Designing a minibinder against a 2'-5' RNA ligase family protein

A tryptophan, with its broad, flat ring, is the landmark of this site on a bacterial 2'-5' RNA ligase family protein. Around it lie other hydrophobic side chains and several charged ones. The binder is a 76-residue miniprotein.

Target sequence: MAFAVELALDRESAGAVRALWRRMAEAGIRFMAESGAGPHLSLAIWDRLSIEHAIAEVTTLAAATPPVPVTFTEVRAFGAEVVYLACEPSSRLVELQRLVQARFASFGDGPWEHYKPTAWVPHCTLAMDLGPATAATALAVAATLPLPLSSRLDRMAVVQFRPVRERYSQPLSGR

Starting binder: MARRFRLRIRLRDRRGRAVYLEVPAREDDTASVVARRAERVLRARGYSTSDMSPGSLHFLHFRASDLLARYRRRRR

Folding the sequences together gives this model.
């Protein structure tokens, strides 16, 4: 079992991503539509996490953080395995990711290597568990989403997976 | 103590060809432990991690997490 701290896409941009996940599923690519996840951008993932400490810290951080504007500018792939929406990370987003990792340093076992600040690629997942043929299909379906897609990341959540369970969520309500 | 089993983990090389690893695992392993062991198994078979698709390596933790969760569900 693993745990993430995620930022949720706002209702409007999340609707566009969910519609795309449904089109993926209609084409036979059902991972995200069936995952139980909402559209999100993960800041970090841990193998183990103290949920109590994580909840307290998300409460503090969310109250101090205004919603984070992001623009997803293109569809990219990690090899033939994952298709995702890429964003240009703002300094605010990079600083928030670093802050979360510093504040969570003693709460668990991690973060996973690909979420360390020097390796992190901010993204919103469109499809996972692909092979070459299904990656080509996923890219074709993903091209139906008009880009750029503007979003405001407006909630911070602690999410367990698998199965996907949102353990805690707070609006980003800072000024 | 913890029950032992093997996981079959698919990676892909830089040309997209599948490389299957048989990775020893224990019931109480974390995704990171299994992912590190997968890299050791890969090297023991004569591959370098640089021979693998960056996407495969990037999502190795996700694959390990999923396989561990599926094994645990079947046992419960």
């Amino acid at each position: 079992m693993a745990f993430a701290v995620e930022l949720a896409l706002d209702r409007e941009s999340a609707g566009a991503v969910r519609a795309l996940w449904r089109r993926m599923a209609e084409a036979g690519i059902r991972f995200m539509a069936e995952s139980g996840a909402g559209p999100h951008l993960s800041l970090a993932i841990w193998d183990r996490l103290s949920i109590e400490h994580a909840i307290a810290e998300v409460t503090t951080l969310a109250a101090a953080t205004p919603p984070v504007p992001v623009t997803f500018t293109e569809v990219r792939a990690f090899g033939a395995e994952v298709v995702y929406l890429a964003c240009e990370p703002s300094s605010r987003l990079v600083e928030l990711q670093r802050l979360v990792q510093a504040r969570f340093a003693s709460f668990g076992d991690g973060p996973w290597e690909h979420y360390k600040p020097t390796a992190w690629v901010p993204h919103c997942t469109l499809a996972m568990d692909l092979g070459p043929a299904t990656a080509a299909t996923a890219l074709a379906v993903a091209a139906t989403l008009p880009l750029p897609l503007s979003s405001r990341l407006d909630r911070m959540a602690v999410v367990q997976f698998r199965p996907v369970r949102e353990r805690y969520s707070q609006p980003l309500s800072g000024r | 103590m913890a029950r032992r089993f093997r996981l079959r983990i698919r990676l892909r090389d830089r040309r997209g060809r599948a490389v299957y690893l048989e990775v020893p695992a224990r019931e109480d392993d974390t995704a990171s432990v299994v992912a590190r062991r997968a890299e050791r198994v890969l090297r023991a078979r004569g591959y370098s991690t640089s021979d693998m698709s960056p996407g495969s390596l990037h999502f190795l933790h996700f694959r390990a997490s999923d396989l561990l969760a599926r094994y645990r569900r079947r046992r419960r």

All structures and effects on binding here are computational predictions, not measurements.

At the start, the binder's second helix lies along the target's Phe78, Val82, Trp112, Met128 and Arg162. Its first strand reaches the target's Glu81 and Asp129, and its first helix meets Asp47. Each step makes one or more changes to the parent sequence, the best design so far. Changed residues always belong to the binder.

Problem. What follows from Ser32His in the first helix and Gly55Trp in the second?

Solution. The pair is expected to hurt badly. Ser32 hydrogen-bonds to the target's Asp47, while Gly55 grazes its Phe78, Gly79 and Glu81. Afterward the binder cannot be placed reliably. Lost bonding or crowding by tryptophan could be responsible.

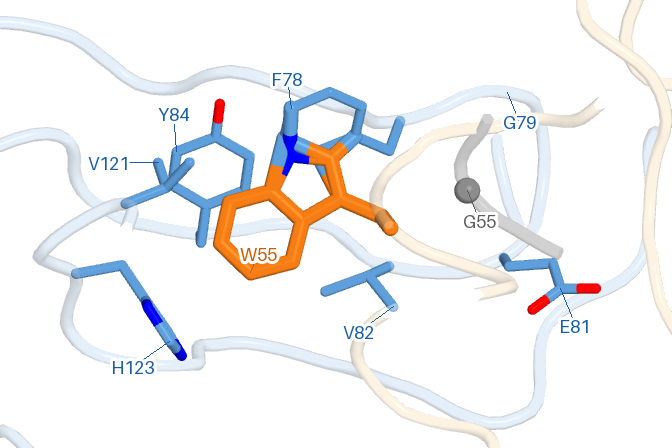
Gly55Trp near the target's Phe78, Gly79 and Glu81, with the old side chain gray, the new one orange and target residues blue. Dashes in these pictures mark polar contacts in a single prediction; the text counts only contacts that most of the models share.

Problem. How does Ala69Pro, late in the second helix, fare?

Solution. It is expected to hurt. Ala69 only brushes the target's Arg162, yet with proline the binding position becomes uncertain. Proline lacks a backbone NH and probably disrupts the helix.

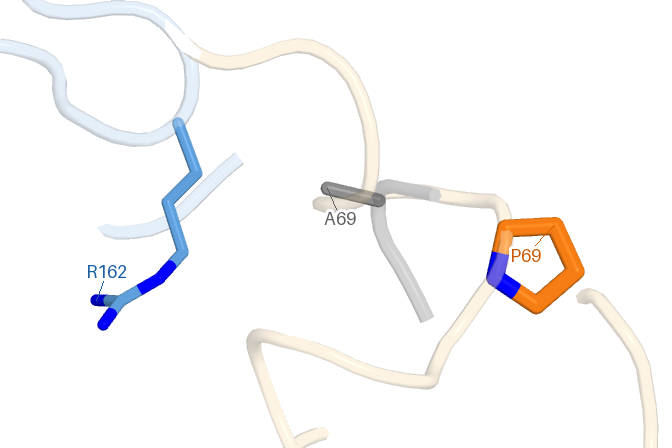
Ala69Pro beside the target's Arg162.

Problem. What does Arg12Tyr do in the first strand?

Solution. This change is expected to help, and it enters the parent sequence. Arg12 forms a salt bridge with the target's Glu81 and rests against Pro132. Tyrosine gives up the bridge but lies against Glu81, Gly131 and Pro132, and the binder's Ser56 gains a backbone hydrogen bond to Glu81. A ring may suit this surface better than a flexible, charged chain.

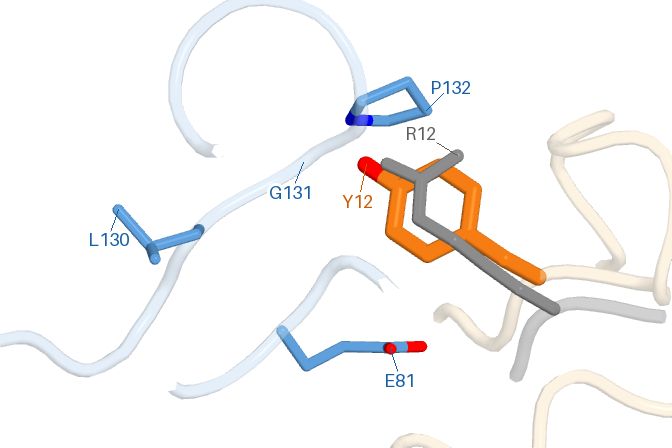
Arg12Tyr with the target's Glu81, Gly131 and Pro132.

Problem. What about His61Trp with Arg63Glu, both in the second helix?

Solution. Together they are expected to hurt severely. Trp61 keeps histidine's contact with the target's Trp112 and adds Glu113 and His114. However, where Arg63 skims the target's Glu81, Glu63 puts a negative charge near its Asp129. Repulsion is a plausible cause, though neither change is tested alone.

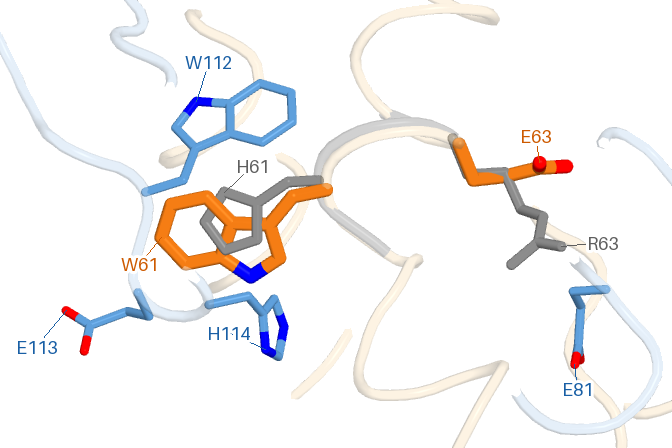
His61Trp and Arg63Glu with the target's Glu81, Trp112, Glu113 and His114.

Problem. How do His58Phe and Phe59Leu, neighbors in the second helix, compare with the parent sequence?

Solution. They are expected to help greatly, and both are kept. Phe58 loses histidine's backbone hydrogen bond to the target's His114 but still touches that residue and Phe78, and now reaches Val82. Leu59 stays on Val82 and Met128, trading Phe78 for Glu81. The pair may fit this hydrophobic patch more snugly, but the credit cannot be divided.

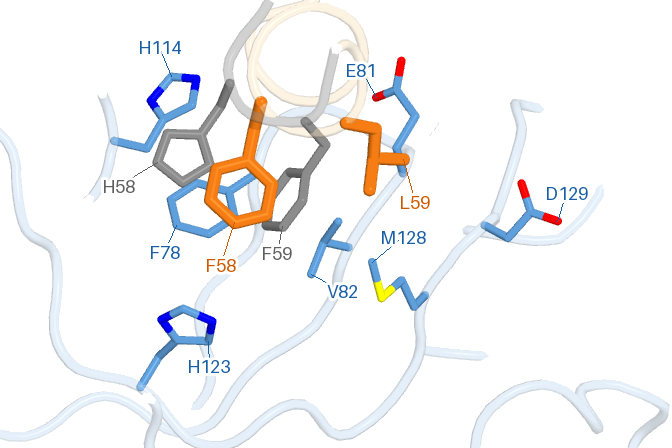
His58Phe and Phe59Leu among the target's Phe78, Val82, His114 and Met128.

Problem. What does an added hydroxyl, Phe62Tyr, do in the middle of that helix?

Solution. Little difference is expected, so Phe62 stays. Both rings sit against the target's Ile45, Trp112, Met128 and Phe161. Tyrosine adds a hydrogen bond to Tyr115, which perhaps only repays the cost of taking its hydroxyl out of water.

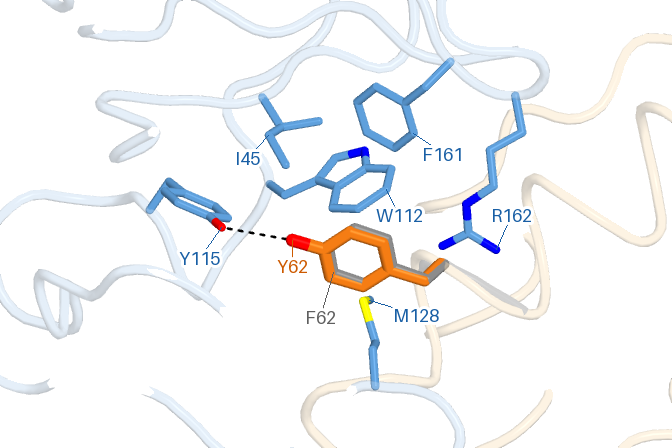
Phe62Tyr among the target's Ile45, Trp112, Tyr115, Met128 and Phe161.

Problem. And Phe58Tyr together with Phe62Leu?

Solution. This step is expected to hurt. Tyr58 retains the target's Phe78 and His114 but loses Val82. Leu62 retains Trp112 and Met128 but loses Ile45 and Phe161, suggesting that it is too small for the pocket. Either change could contribute.

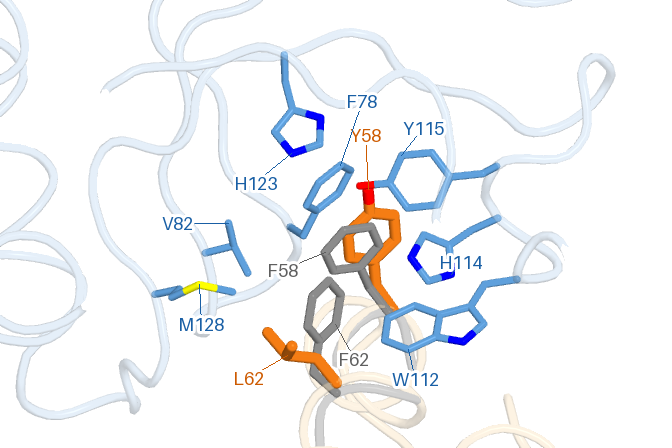
Phe58Tyr and Phe62Leu with the target's Phe78, Val82, Trp112 and Met128.

Problem. What happens with Ser65Leu, a turn further along?

Solution. Predicted binding hardly moves, and the parent sequence stands. Serine touches the target's Trp112, whereas leucine turns to Met1, Ala2 and Arg162. The binder's Phe62 also loses the target's Phe161, so gains and losses may cancel.

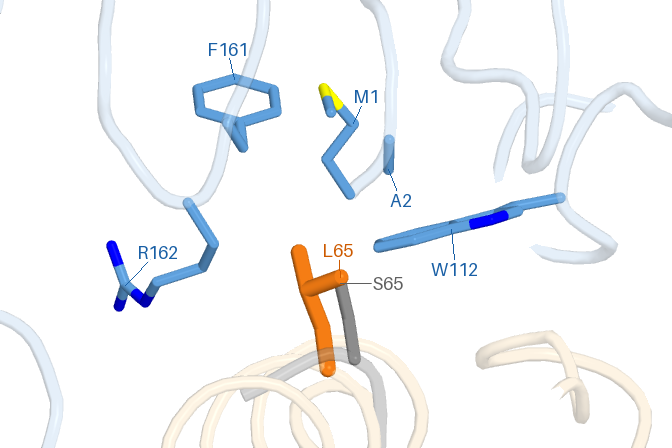
Ser65Leu with the target's Met1, Ala2, Trp112 and Arg162.

Problem. What comes of Tyr12Ser in the first strand plus Ala31Met in the first helix?

Solution. The combination is expected to hurt a great deal. Ser12 loses tyrosine's contacts with the target's Gly131 and Pro132 and scarcely reaches Glu81, which also loses its hydrogen bonds to the binder's Ser56. Met31 adds packing on the target's Ala2 and Asp47 but lacks alanine's backbone bond to Asp47. Weaker anchoring around Glu81 is one possible explanation.

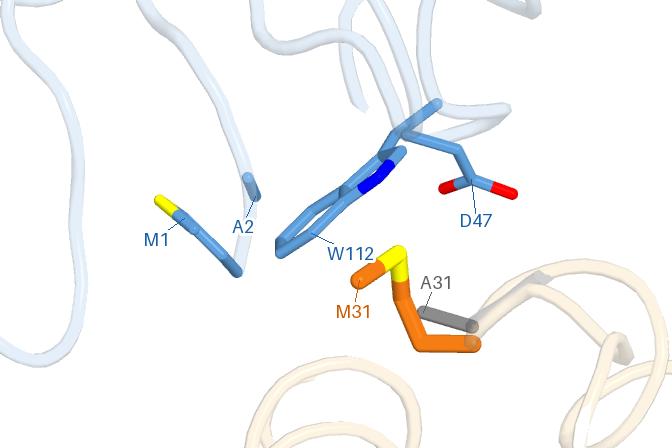
Ala31Met near the target's Ala2, Asp47 and Trp112.

Problem. How does the binder take Ala31Tyr in the first helix with Ser65Phe and Arg73Glu in the second?

Solution. These are expected to hurt heavily. Tyr31 leaves the target's Trp112 and hydrogen-bonds to the Met1 backbone instead of Asp47. Phe65 extends from Trp112 to Ala2, Phe161 and Arg162, and Glu73 turns a glancing contact with Arg162 into a salt bridge. These contacts do not explain the result, though losses elsewhere, including the binder's Leu59 against the target's Met128, hint that the bulky rings unseat the helix.

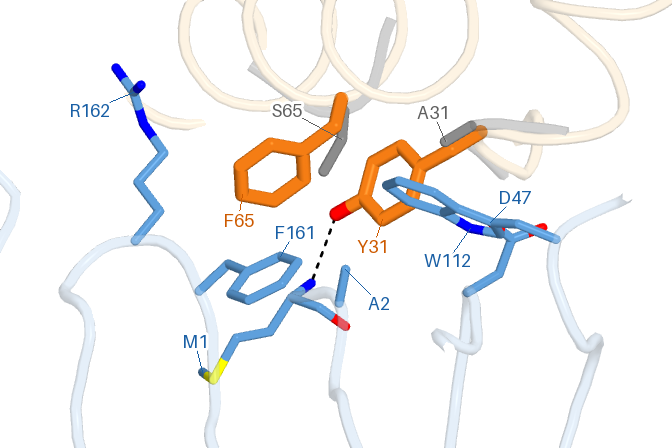
Ala31Tyr and Ser65Phe with the target's Met1, Asp47, Trp112 and Arg162.

Problem. What is the effect of Ser56Leu and Ala69Arg, toward opposite ends of the second helix?

Solution. They are expected to hurt considerably. Ser56 hydrogen-bonds to the target's Glu81, while leucine finds no lasting contact. Arg69 goes beyond alanine's light touch to bond with the backbone of the target's Arg162, but brings two positive charges together. Both changes are suspects.

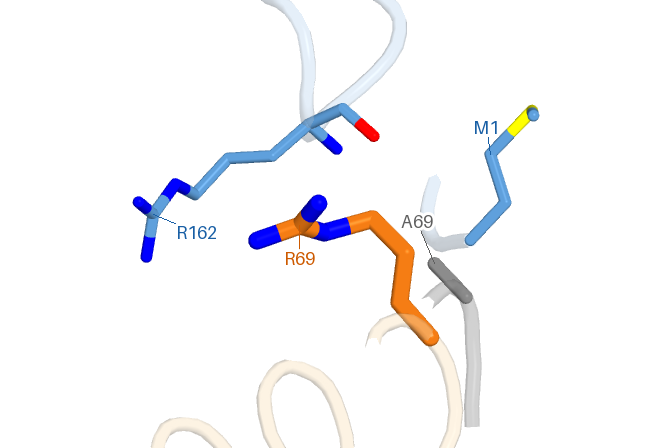
Ala69Arg near the target's Met1 and Arg162.

Problem. What if the same helix receives Leu59Asn and Asp66Ile?

Solution. This pair is expected to hurt sharply. Polar Asn59 only skims the target's Glu81, Val82 and Met128, where leucine packs. Ile66 touches the target's Phe31 and Arg162 but cannot replace aspartate's salt bridge to Arg162. Each change plausibly mismatches its surroundings.

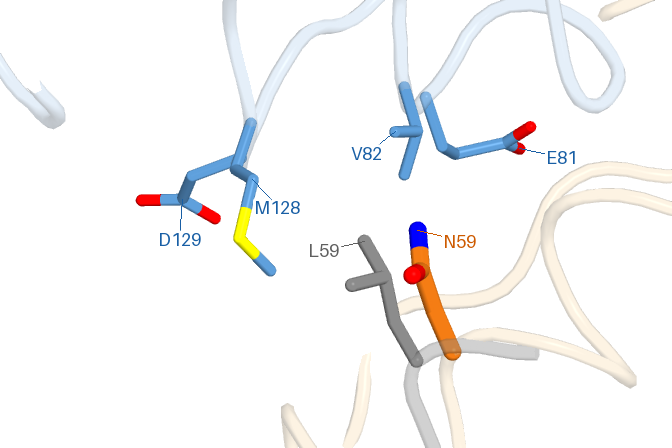
Leu59Asn with the target's Glu81, Val82 and Met128.

Problem. How does Ser65Leu fare alongside Tyr71Glu, also in the second helix?

Solution. Binding is expected to stay about the same, and neither is kept. Leu65 leaves the target's Trp112 for Met1, Ala2, Phe161 and Arg162. Position 71 has no persistent target contact with either side chain, which probably explains its tolerance.

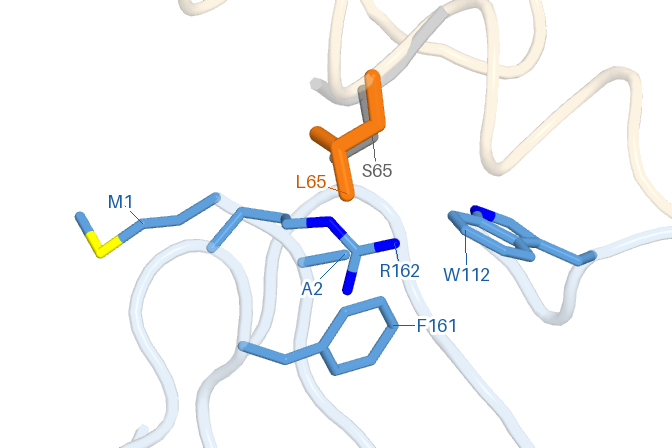
Ser65Leu with the target's Met1, Ala2, Phe161 and Arg162.

Problem. What does Phe58Asn do on its own?

Solution. It is expected to hurt greatly. Phenylalanine fits against the target's Phe78, Val82 and His114, while asparagine merely brushes Phe78 and His114. The neighboring binder residue, Leu59, also loses the target's Met128. This patch seems to need a large nonpolar side chain.

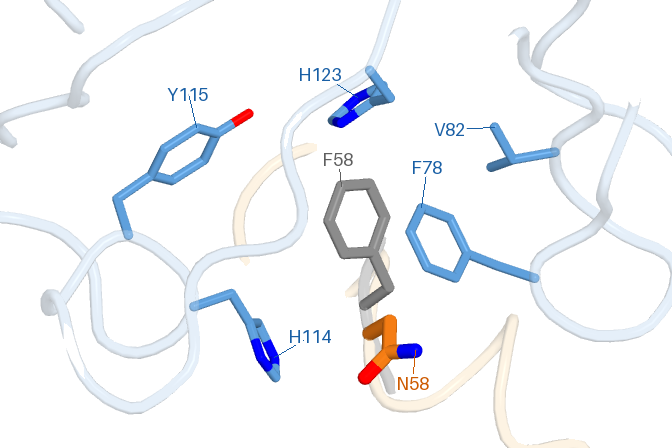
Phe58Asn among the target's Phe78, Val82 and His114.

Problem. What results from His61Gln, Ser65Leu and Ala69Ile, along one face of the second helix?

Solution. The trio is expected to help and joins the parent sequence. Gln61 keeps histidine's contact with the target's Trp112 and adds a hydrogen bond to the Glu113 backbone. Leu65 now retains Trp112 while reaching Met1, Phe161 and Arg162, and Ile69 lies more fully on Arg162 than alanine does. Since Ser65Leu alone is neutral, the gain probably needs at least one of its companions.

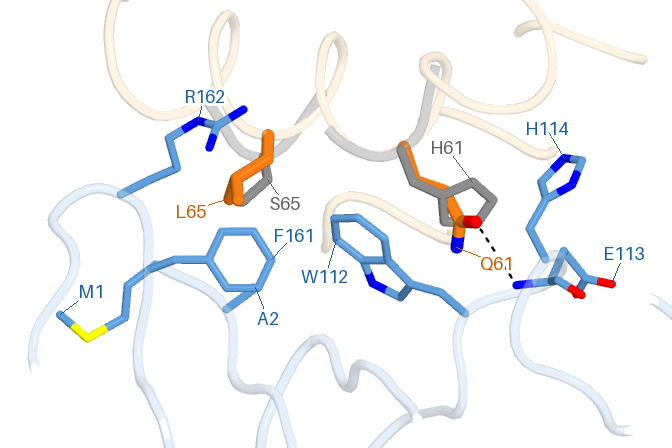
His61Gln and Ser65Leu with the target's Trp112, Glu113, Phe161 and Arg162.

Problem. How does Ser56Met, early in that helix, affect the design?

Solution. This single change is expected to hurt badly. Serine's hydrogen bonds to the target's Glu81 vanish, as does the one from the binder's Ser53, and methionine finds no stable partner. Together with the Ser56Leu result, this suggests that a small hydrogen-bond donor belongs here.

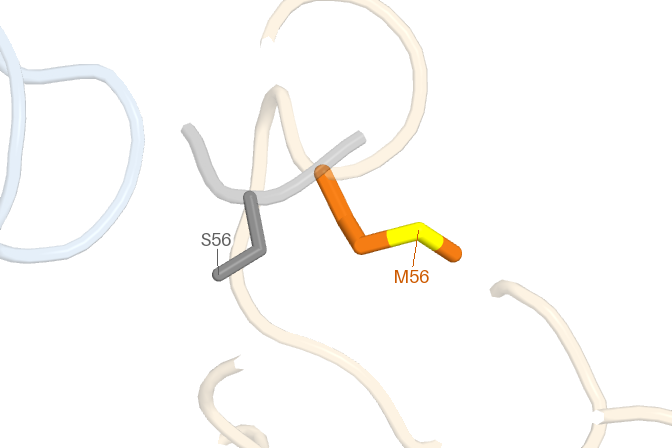
Ser56Met, with the old binder laid onto the new pose and no target residue near enough to draw.

Problem. What follows from Ser53Glu, in the loop before the second helix, with Phe62Leu and Asp66Arg?

Solution. The set is expected to hurt severely, so it is dropped. Glu53 bonds to the backbone of the target's Gly79 in place of Glu81. Leu62 keeps only Met128 from phenylalanine's pocket, and position 66 switches its salt bridge from Arg162 to Asp129. The whole binder shifts, perhaps because several anchors go at once.

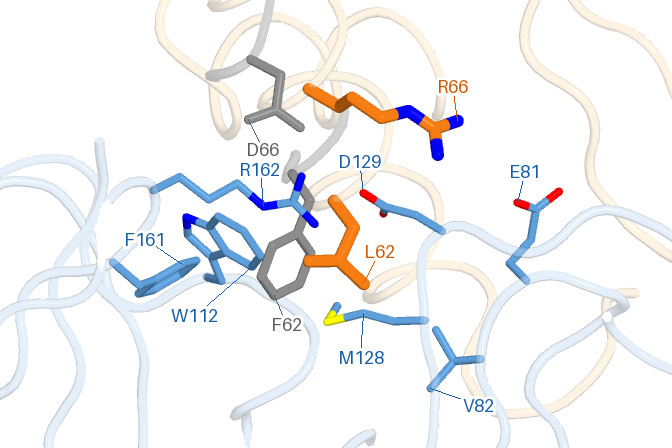
Phe62Leu and Asp66Arg with the target's Trp112, Met128, Asp129 and Arg162.

The best design carries Arg12Tyr, His58Phe, Phe59Leu, His61Gln, Ser65Leu and Ala69Ile. It is expected to bind far better than the start, and its interface is modelled with confidence.

Final binder: MARRFRLRIRLYDRRGRAVYLEVPAREDDTASVVARRAERVLRARGYSTSDMSPGSLFLLQFRALDLLIRYRRRRR

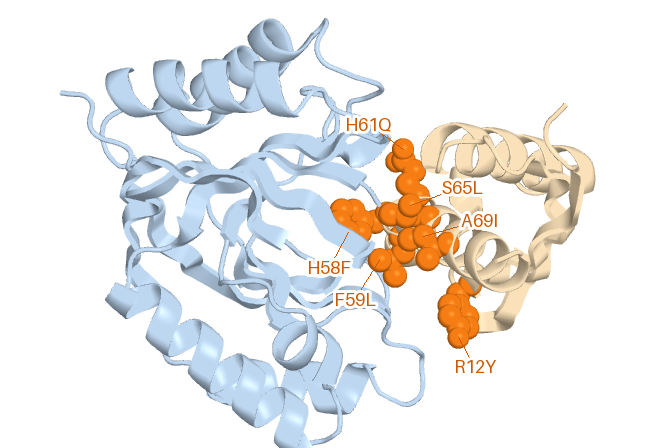
The final complex, with the target pale blue, the binder pale orange and side chains that differ from the start as orange spheres.

The predictions favor a hydrophobic helix face with polar anchors around it. At its center are the binder's Phe58 and Leu59, covering the target's Phe78, Val82 and Met128, and a phenylalanine or tyrosine at 62, set among Ile45, Trp112, Met128 and Phe161. Tyr12 suits the target's Glu81 and Pro132. Gln61, Leu65 and Ile69 are favored as a group along the target's Trp112 and Arg162.

Among the anchors, the clearest preference is for a small hydrogen-bond donor at 56, facing the target's Glu81. The best design also keeps Ser53 on Glu81, Ser32 on Asp47 and Asp66 on Arg162, although these are never varied alone. The predictions argue against a small polar residue at 58, a long hydrophobic one at 56 and proline within the second helix. Evidence from combined changes also counsels against bulk at 31 or 55, a polar residue at 59, leucine at 62, and like charges from 63 or 69 facing the target's Asp129 or Arg162.